Nanobody variants against a kinesin light chain

This site on a kinesin light chain from leotiomyceta poses a mixed chemical problem. Its helices display tryptophans and leucines among acidic and basic side chains, so a binder must cover oily surface while accommodating charges that prefer water.

Target sequence: MANLASTYRDQGQWKDAEELEVQVMETRKRVLGAEHPSTLTSMANLASTLWDQGRWKEAEELEAKEFEICSKVLGPEHPSTLISMNNVAFSWKRQGRDQDALALMEDCLWLQSRILGQDHPGTMSSLSALNKWRMGNL

Starting nanobody: EVQLVESGGGLVQPGGSLTLSCAASGFTSSNPIMAWYRQAPGKKRELVAGVGRMDILEYMDSVKGRFTISRDNAKNSVYLQMNSLRAEDTAVYYCAANERGGIEMEYWGQGTLVTVSS

Predicted starting complex, target first:
Amino acid sequence: MANLASTYRDQGQWKDAEELEVQVMETRKRVLGAEHPSTLTSMANLASTLWDQGRWKEAEELEAKEFEICSKVLGPEHPSTLISMNNVAFSWKRQGRDQDALALMEDCLWLQSRILGQDHPGTMSSLSALNKWRMGNL
Amino acid sequence: EVQLVESGGGLVQPGGSLTLSCAASGFTSSNPIMAWYRQAPGKKRELVAGVGRMDILEYMDSVKGRFTISRDNAKNSVYLQMNSLRAEDTAVYYCAANERGGIEMEYWGQGTLVTVSS
């Protein structure tokens, strides 16, 4: 079911992907629990699909919940938490929460540089995003 | 100009406690990233604990559960409560800060020596 949803996303069939992803996420939440790593992956997948549809507020709500759980269960240094942190920062930026987005992405970059390294693609991506956001700020 | 002044280092027995303080002045932003680093003789400086702009806390593995970093924004101060000290915690401890939110720490204190000796 999750692999089929990923295929739908790759083909641009976001409604079909969303339908399957909701089903997978709800089943995993019931069977495995809300804090299980597989449930968290399902939340992230659904948030990505909502994002691709332009549903920024719904995506952010799901991402914020997923980030909170990742931080609690895995800690701020875990690679999954760093991905979640980055996603939340982008969602805040899209919503016009510029100062919050900058602050969170700055923390993300600092943690990524220490944990993943300065040359890691994730670290470079976060730096690039910050640079673009700062240049666009009036 | 930004200045960071550490205090609270000293000699302590294994299992003991110390509180390090870092008084900061001269910041132009309200919530810089602040951290404690340490350097033992013959070793590289390493991050001990940090507090981000969103108050996200970070600790090196060997100090988790023993050390607590905290920040008092009204006083521009950061603290490191060190409990259950071990001989391997012996080092010069440095306060560091980053206002730009980049990768590298911009400002460093002069350091305070912590010696844990039985």

All structures here are computed, and every verdict on binding is a prediction from a modeled interface rather than a measurement. Residues are numbered sequentially along each chain, not by an antibody scheme. Each mutant carries replacements in the nanobody and is compared with the baseline, the best design so far.

Binder G52 grazes target D107, while binder E58 packs against target L111, forms a salt bridge with R114 and lies against the like-charged E77. What do G52R and E58K, both in the CDR2 loop, do together?

Result: A predicted loss, with no reliable pose. Added positive charge near target R114 may be unfavorable, but neither replacement can be singled out.

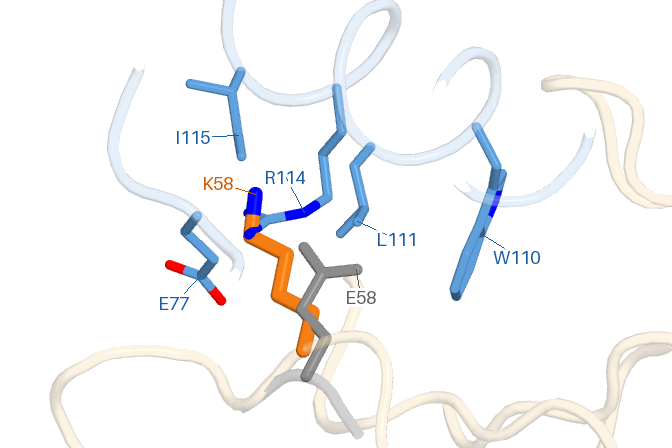
E58K overlaid on the baseline pose, with the old side chain gray, the new one orange and target E77, W110, L111 and R114 blue. The close-ups each come from a single predicted structure, whose polar contacts are dashed; a bond that most other predictions lack is treated as absent in the text.

In CDR2, R53 touches target A103, makes a salt bridge with E106 and has a backbone hydrogen bond to D107. How does R53S fare?

Result: The mutant is less likely to bind, by the model, and its placement is uncertain. Serine cannot form the salt bridge, a plausible cause.

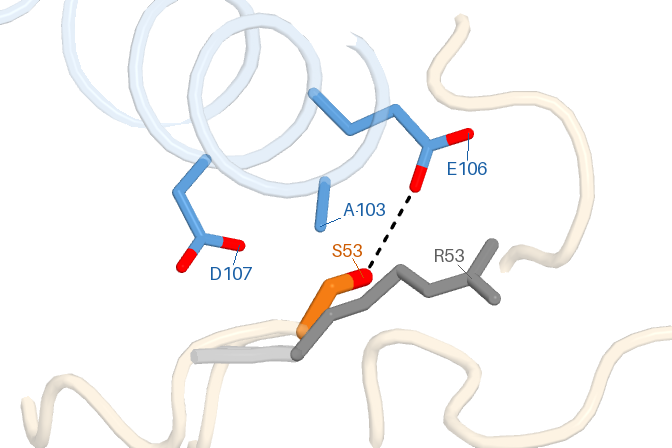
R53S beside target A103, E106 and D107.

I56 in CDR2 rests against target M85 and D107. What follows from I56V?

Result: A large predicted loss. No dependable pose emerges, but valine is one carbon smaller, so close packing here may matter to this baseline.

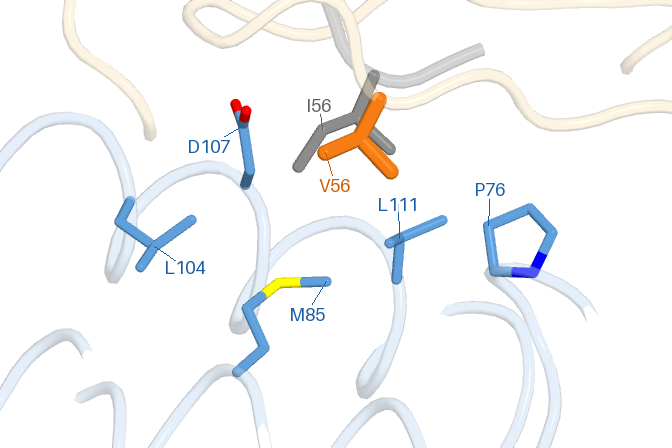
I56V near target P76, M85 and D107.

In the CDR3 loop, I103 contacts target L109, S113 and Q118. What does I103Y do?

Result: Binding becomes less likely, by the model, which cannot settle on a pose. The aromatic ring may be too large for this spot.

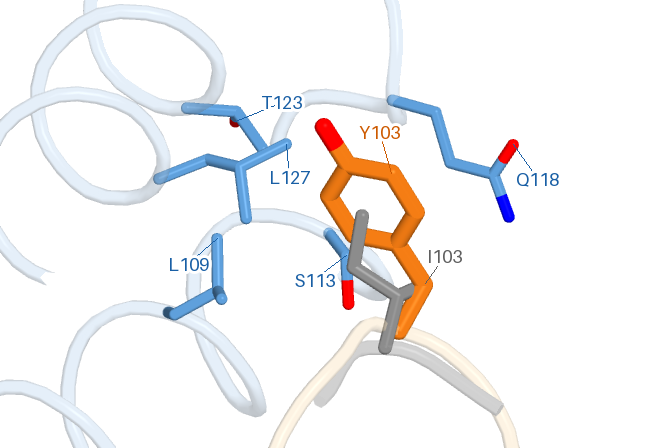
I103Y with target L109, S113 and Q118.

R100 in CDR3 makes a backbone hydrogen bond to target R134. How does R100W compare?

Result: It brings a predicted loss and no trustworthy pose. A backbone bond does not require arginine, so tryptophan's bulk is the likelier problem.

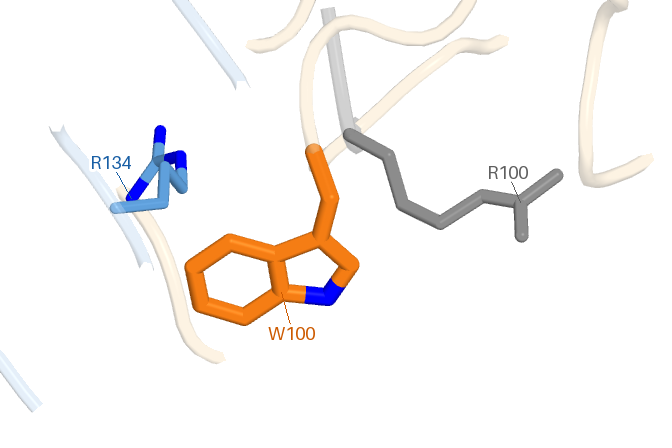
R100W near target R134.

Binder E58 touches target L111 and sits between the target's acidic E77 and basic R114. What happens with E58T?

Result: A predicted gain, and this mutant becomes the baseline. T58 hydrogen bonds to target E77 and R114 and packs against E77, W110 and L111. Relief from charge repulsion probably outweighs the lost salt bridge.

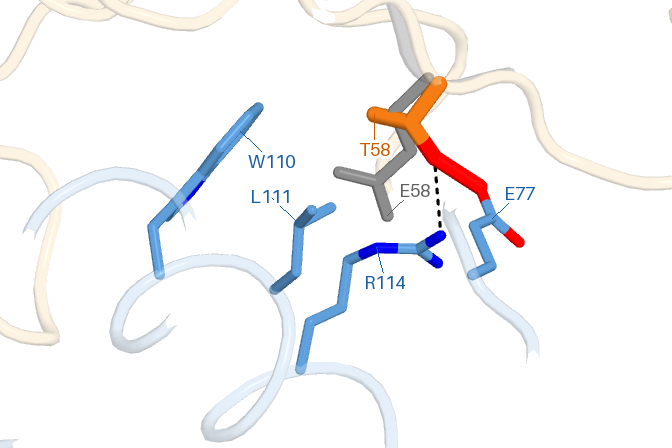
E58T among target E77, W110, L111 and R114.

Binder T58 now bonds to target E77 and R114, while G101 in CDR3 brushes target E106, L109, L130 and R134. What is the effect of T58K with G101D?

Result: The mutant is far less likely to bind, by the model, and has no reliable pose. Lysine could repel target R114 and aspartate could repel target E106, but their effects cannot be separated.

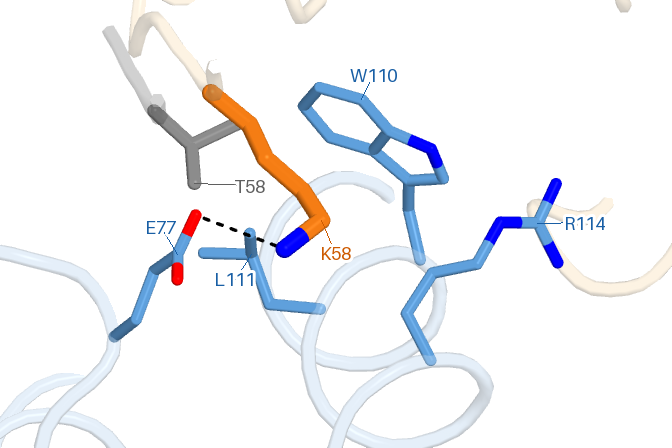
T58K beside target E77, W110, L111 and R114.

Binder R53 still pairs with target E106 and contacts A103 and D107. What does R53S do with T58 present?

Result: A predicted loss. S53 keeps the contact with target A103 and the backbone bond to D107 but loses E106, supporting a role for the salt bridge. A like-charge approach between binder D61 and target E77 also disappears, evidently without compensating.

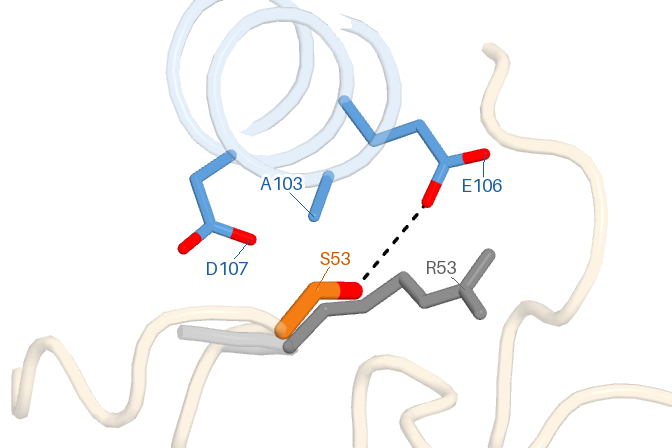
R53S with target A103, E106 and D107.

L57 in CDR2 lightly touches target P76, and its neighbor T58 bonds to target E77 and R114. How do L57N and T58E fare together?

Result: The predicted loss is large, and the pose is uncertain. T58E undoes the earlier gain, presumably restoring repulsion with target E77, and L57N may add a cost of its own.

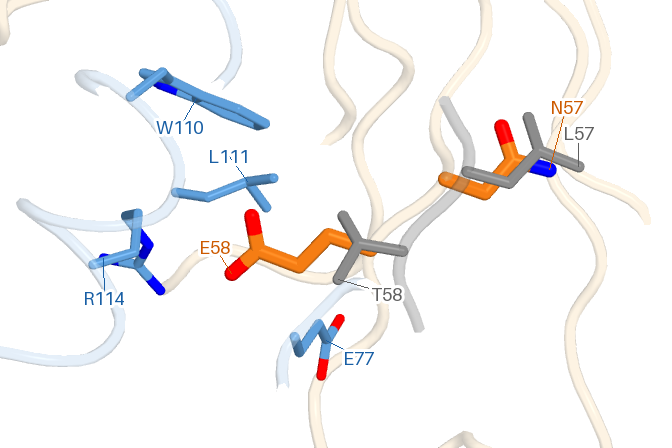
T58E and L57N, with target E77, W110, L111 and R114.

G50 in CDR2 just reaches target W110, and binder I103 lies against target L109, S113 and Q118. What comes of G50T with I103L?

Result: This mutant is more likely to bind, by the model, and both replacements enter the baseline. T50 still only grazes target W110, while L103 keeps target L109 and Q118 but leaves S113. Binder T58 loses its hydrogen bond to target E77 and its packing against W110 and L111. These contacts do not explain the gain, and neither replacement can claim it alone.

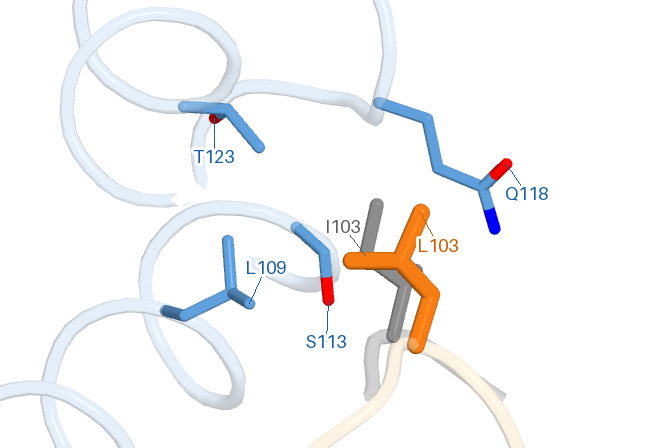
I103L near target L109, S113 and Q118.

Binder L57 skims target P76, and binder R100 bonds through its backbone to target R134. What do L57F and R100G change?

Result: Predicted binding is about the same, so the baseline stays. Both contacts persist, suggesting that the arginine side chain contributes little.

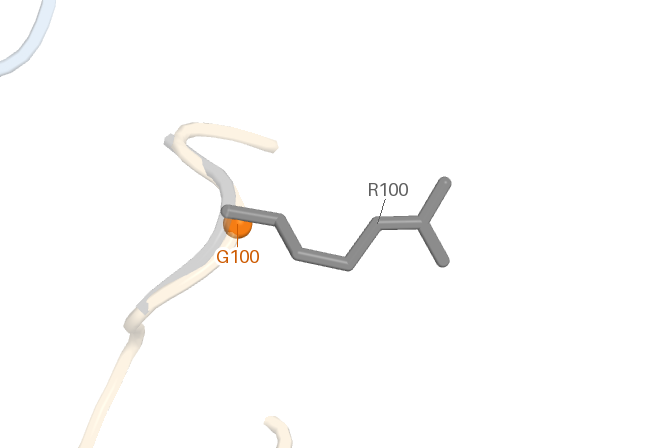
R100G, with no target residue near enough to draw.

Binder T50 makes only slight contact with target W110. How does T50W compare?

Result: A predicted loss, although W50 packs against target D107, W110 and L111. Its large ring may crowd the interface, and touching more residues need not mean a better fit.

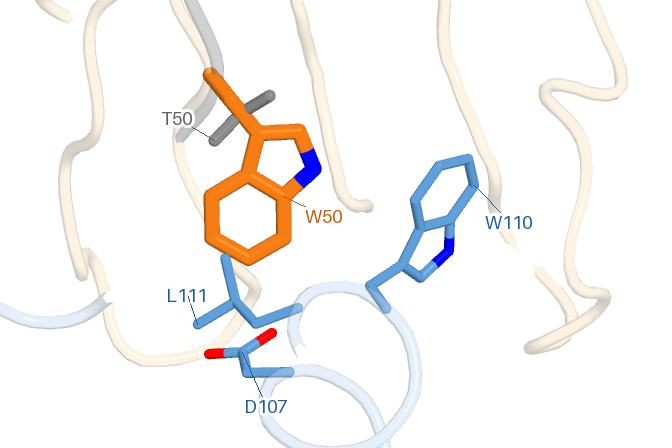
T50W beside target D107, W110 and L111.

M54 in CDR2 nestles against target W92, A103 and L104, with a backbone hydrogen bond to D107. What does M54L do?

Result: The model sees essentially no change, and M54 is retained. Leucine makes the same contacts, so this hydrophobic patch appears to accept either side chain.

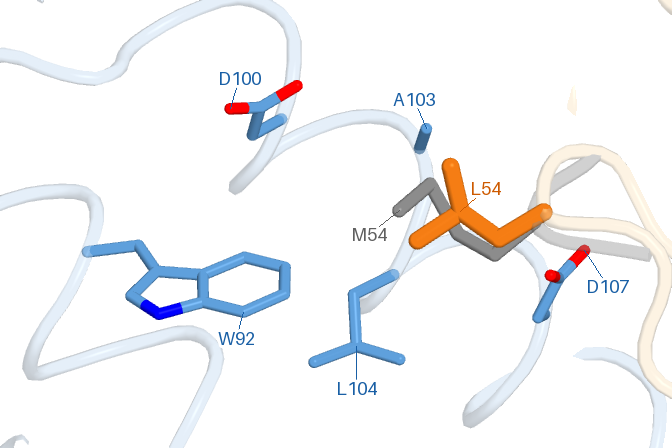
M54L among target W92, A103, L104 and D107.

Binder R53 has its salt bridge to target E106 and its contacts with A103 and D107. What follows from R53Y?

Result: Binding is far less likely, by the model. Y53 preserves the packing and backbone bond, but offers target E106 a neutral hydrogen bond, probably a poor substitute for a charge pair. The contacts do not explain why the drop exceeds those seen with serine on earlier baselines.

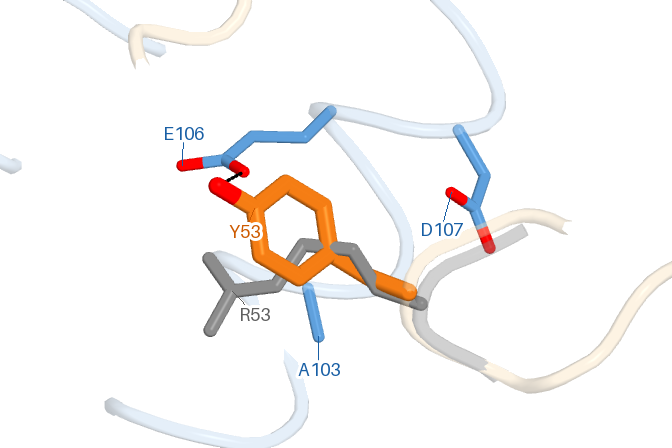
R53Y near target A103, E106 and D107.

Binder G101 sits at the fringe of target E106, L109 and R134. What happens with G101W?

Result: A large predicted loss. W101 packs against target L109 and W110 and hydrogen bonds to S113, but binder R100 loses its bond to target R134 and binder L103 leaves target L109. The ring seems to gain its contacts by displacing the rest of CDR3.

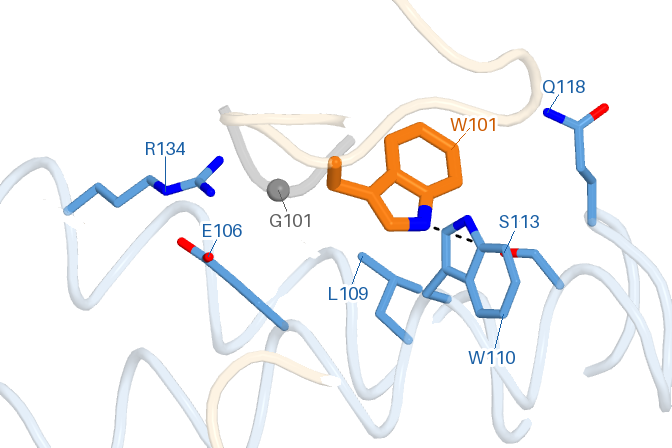
G101W with target L109, W110, S113 and R134.

Binder T50 brushes target W110, and binder I56 now contacts target P76, M85 and D107. How do T50L and I56V fare together?

Result: The mutant is much less likely to bind, by the model, and cannot be placed reliably. I56V was costly alone and could account for this, leaving the effect of T50L unknown.

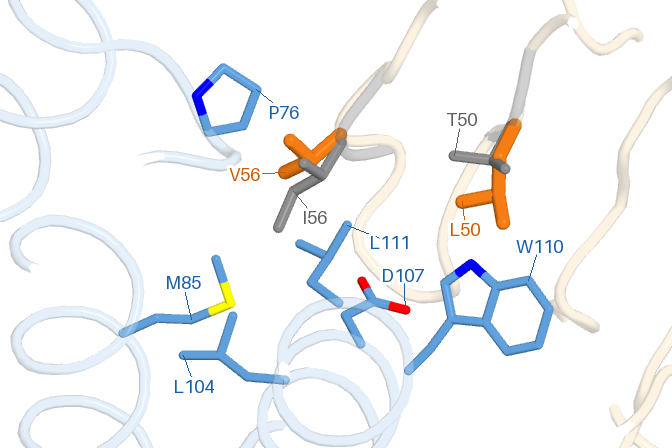
I56V and T50L overlaid on the baseline pose, near target P76, M85, D107 and W110.

Binder G52 has only a glancing contact with target D107. What does G52L do?

Result: A predicted gain, and the replacement is kept. L52 packs against target D107, W110 and L111, while binder I56 gives up target M85 and D107. Leucine probably covers hydrophobic surface that glycine leaves open.

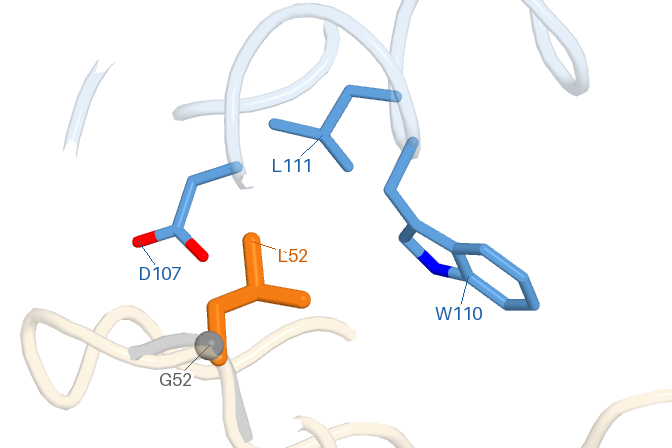
G52L beside target D107, W110 and L111.

This last mutant is the best overall, carrying G50T, G52L, E58T and I103L. By the model, it is far more likely to bind than the start, though confidence in its interface is only moderate.

Final nanobody: EVQLVESGGGLVQPGGSLTLSCAASGFTSSNPIMAWYRQAPGKKRELVATVLRMDILTYMDSVKGRFTISRDNAKNSVYLQMNSLRAEDTAVYYCAANERGGLEMEYWGQGTLVTVSS

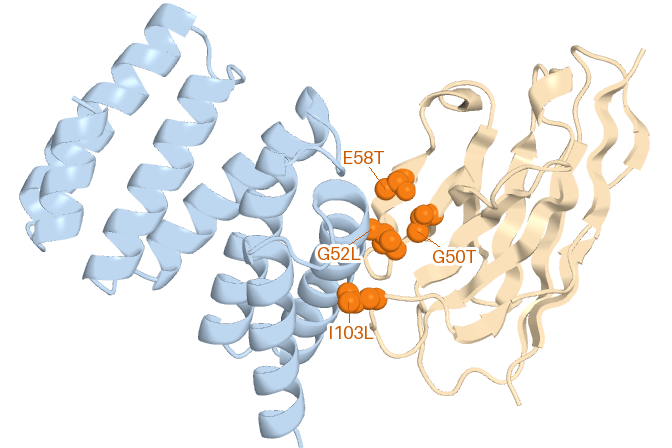
The final complex, with the target pale blue, the binder pale orange and side chains that differ from the start as orange spheres.

The predictions favor a binder that surrounds target W110 with side chains of modest size, mostly hydrophobic, here I33, T50, L52 and M105. CDR2 carries much of the interface. It does best with arginine at 53 to pair with target E106, and with methionine or leucine at 54 against target W92, A103 and L104, while both positions make backbone bonds to target D107. At binder position 58, small, neutral threonine is preferred, ending up against target P76 and E77. In CDR3, the predictions favor an aliphatic residue at 103 against target L109 and Q118, glycine at 101, and a backbone at 100 that can reach target R134.

They weigh against removing the binder's charge at 53, placing a charge at 58, or shortening I56, although that replacement is tested only before L52 arrives. They also disfavor large aromatic rings at binder positions 50, 53, 100, 101 and 103, even where the ring adds contacts.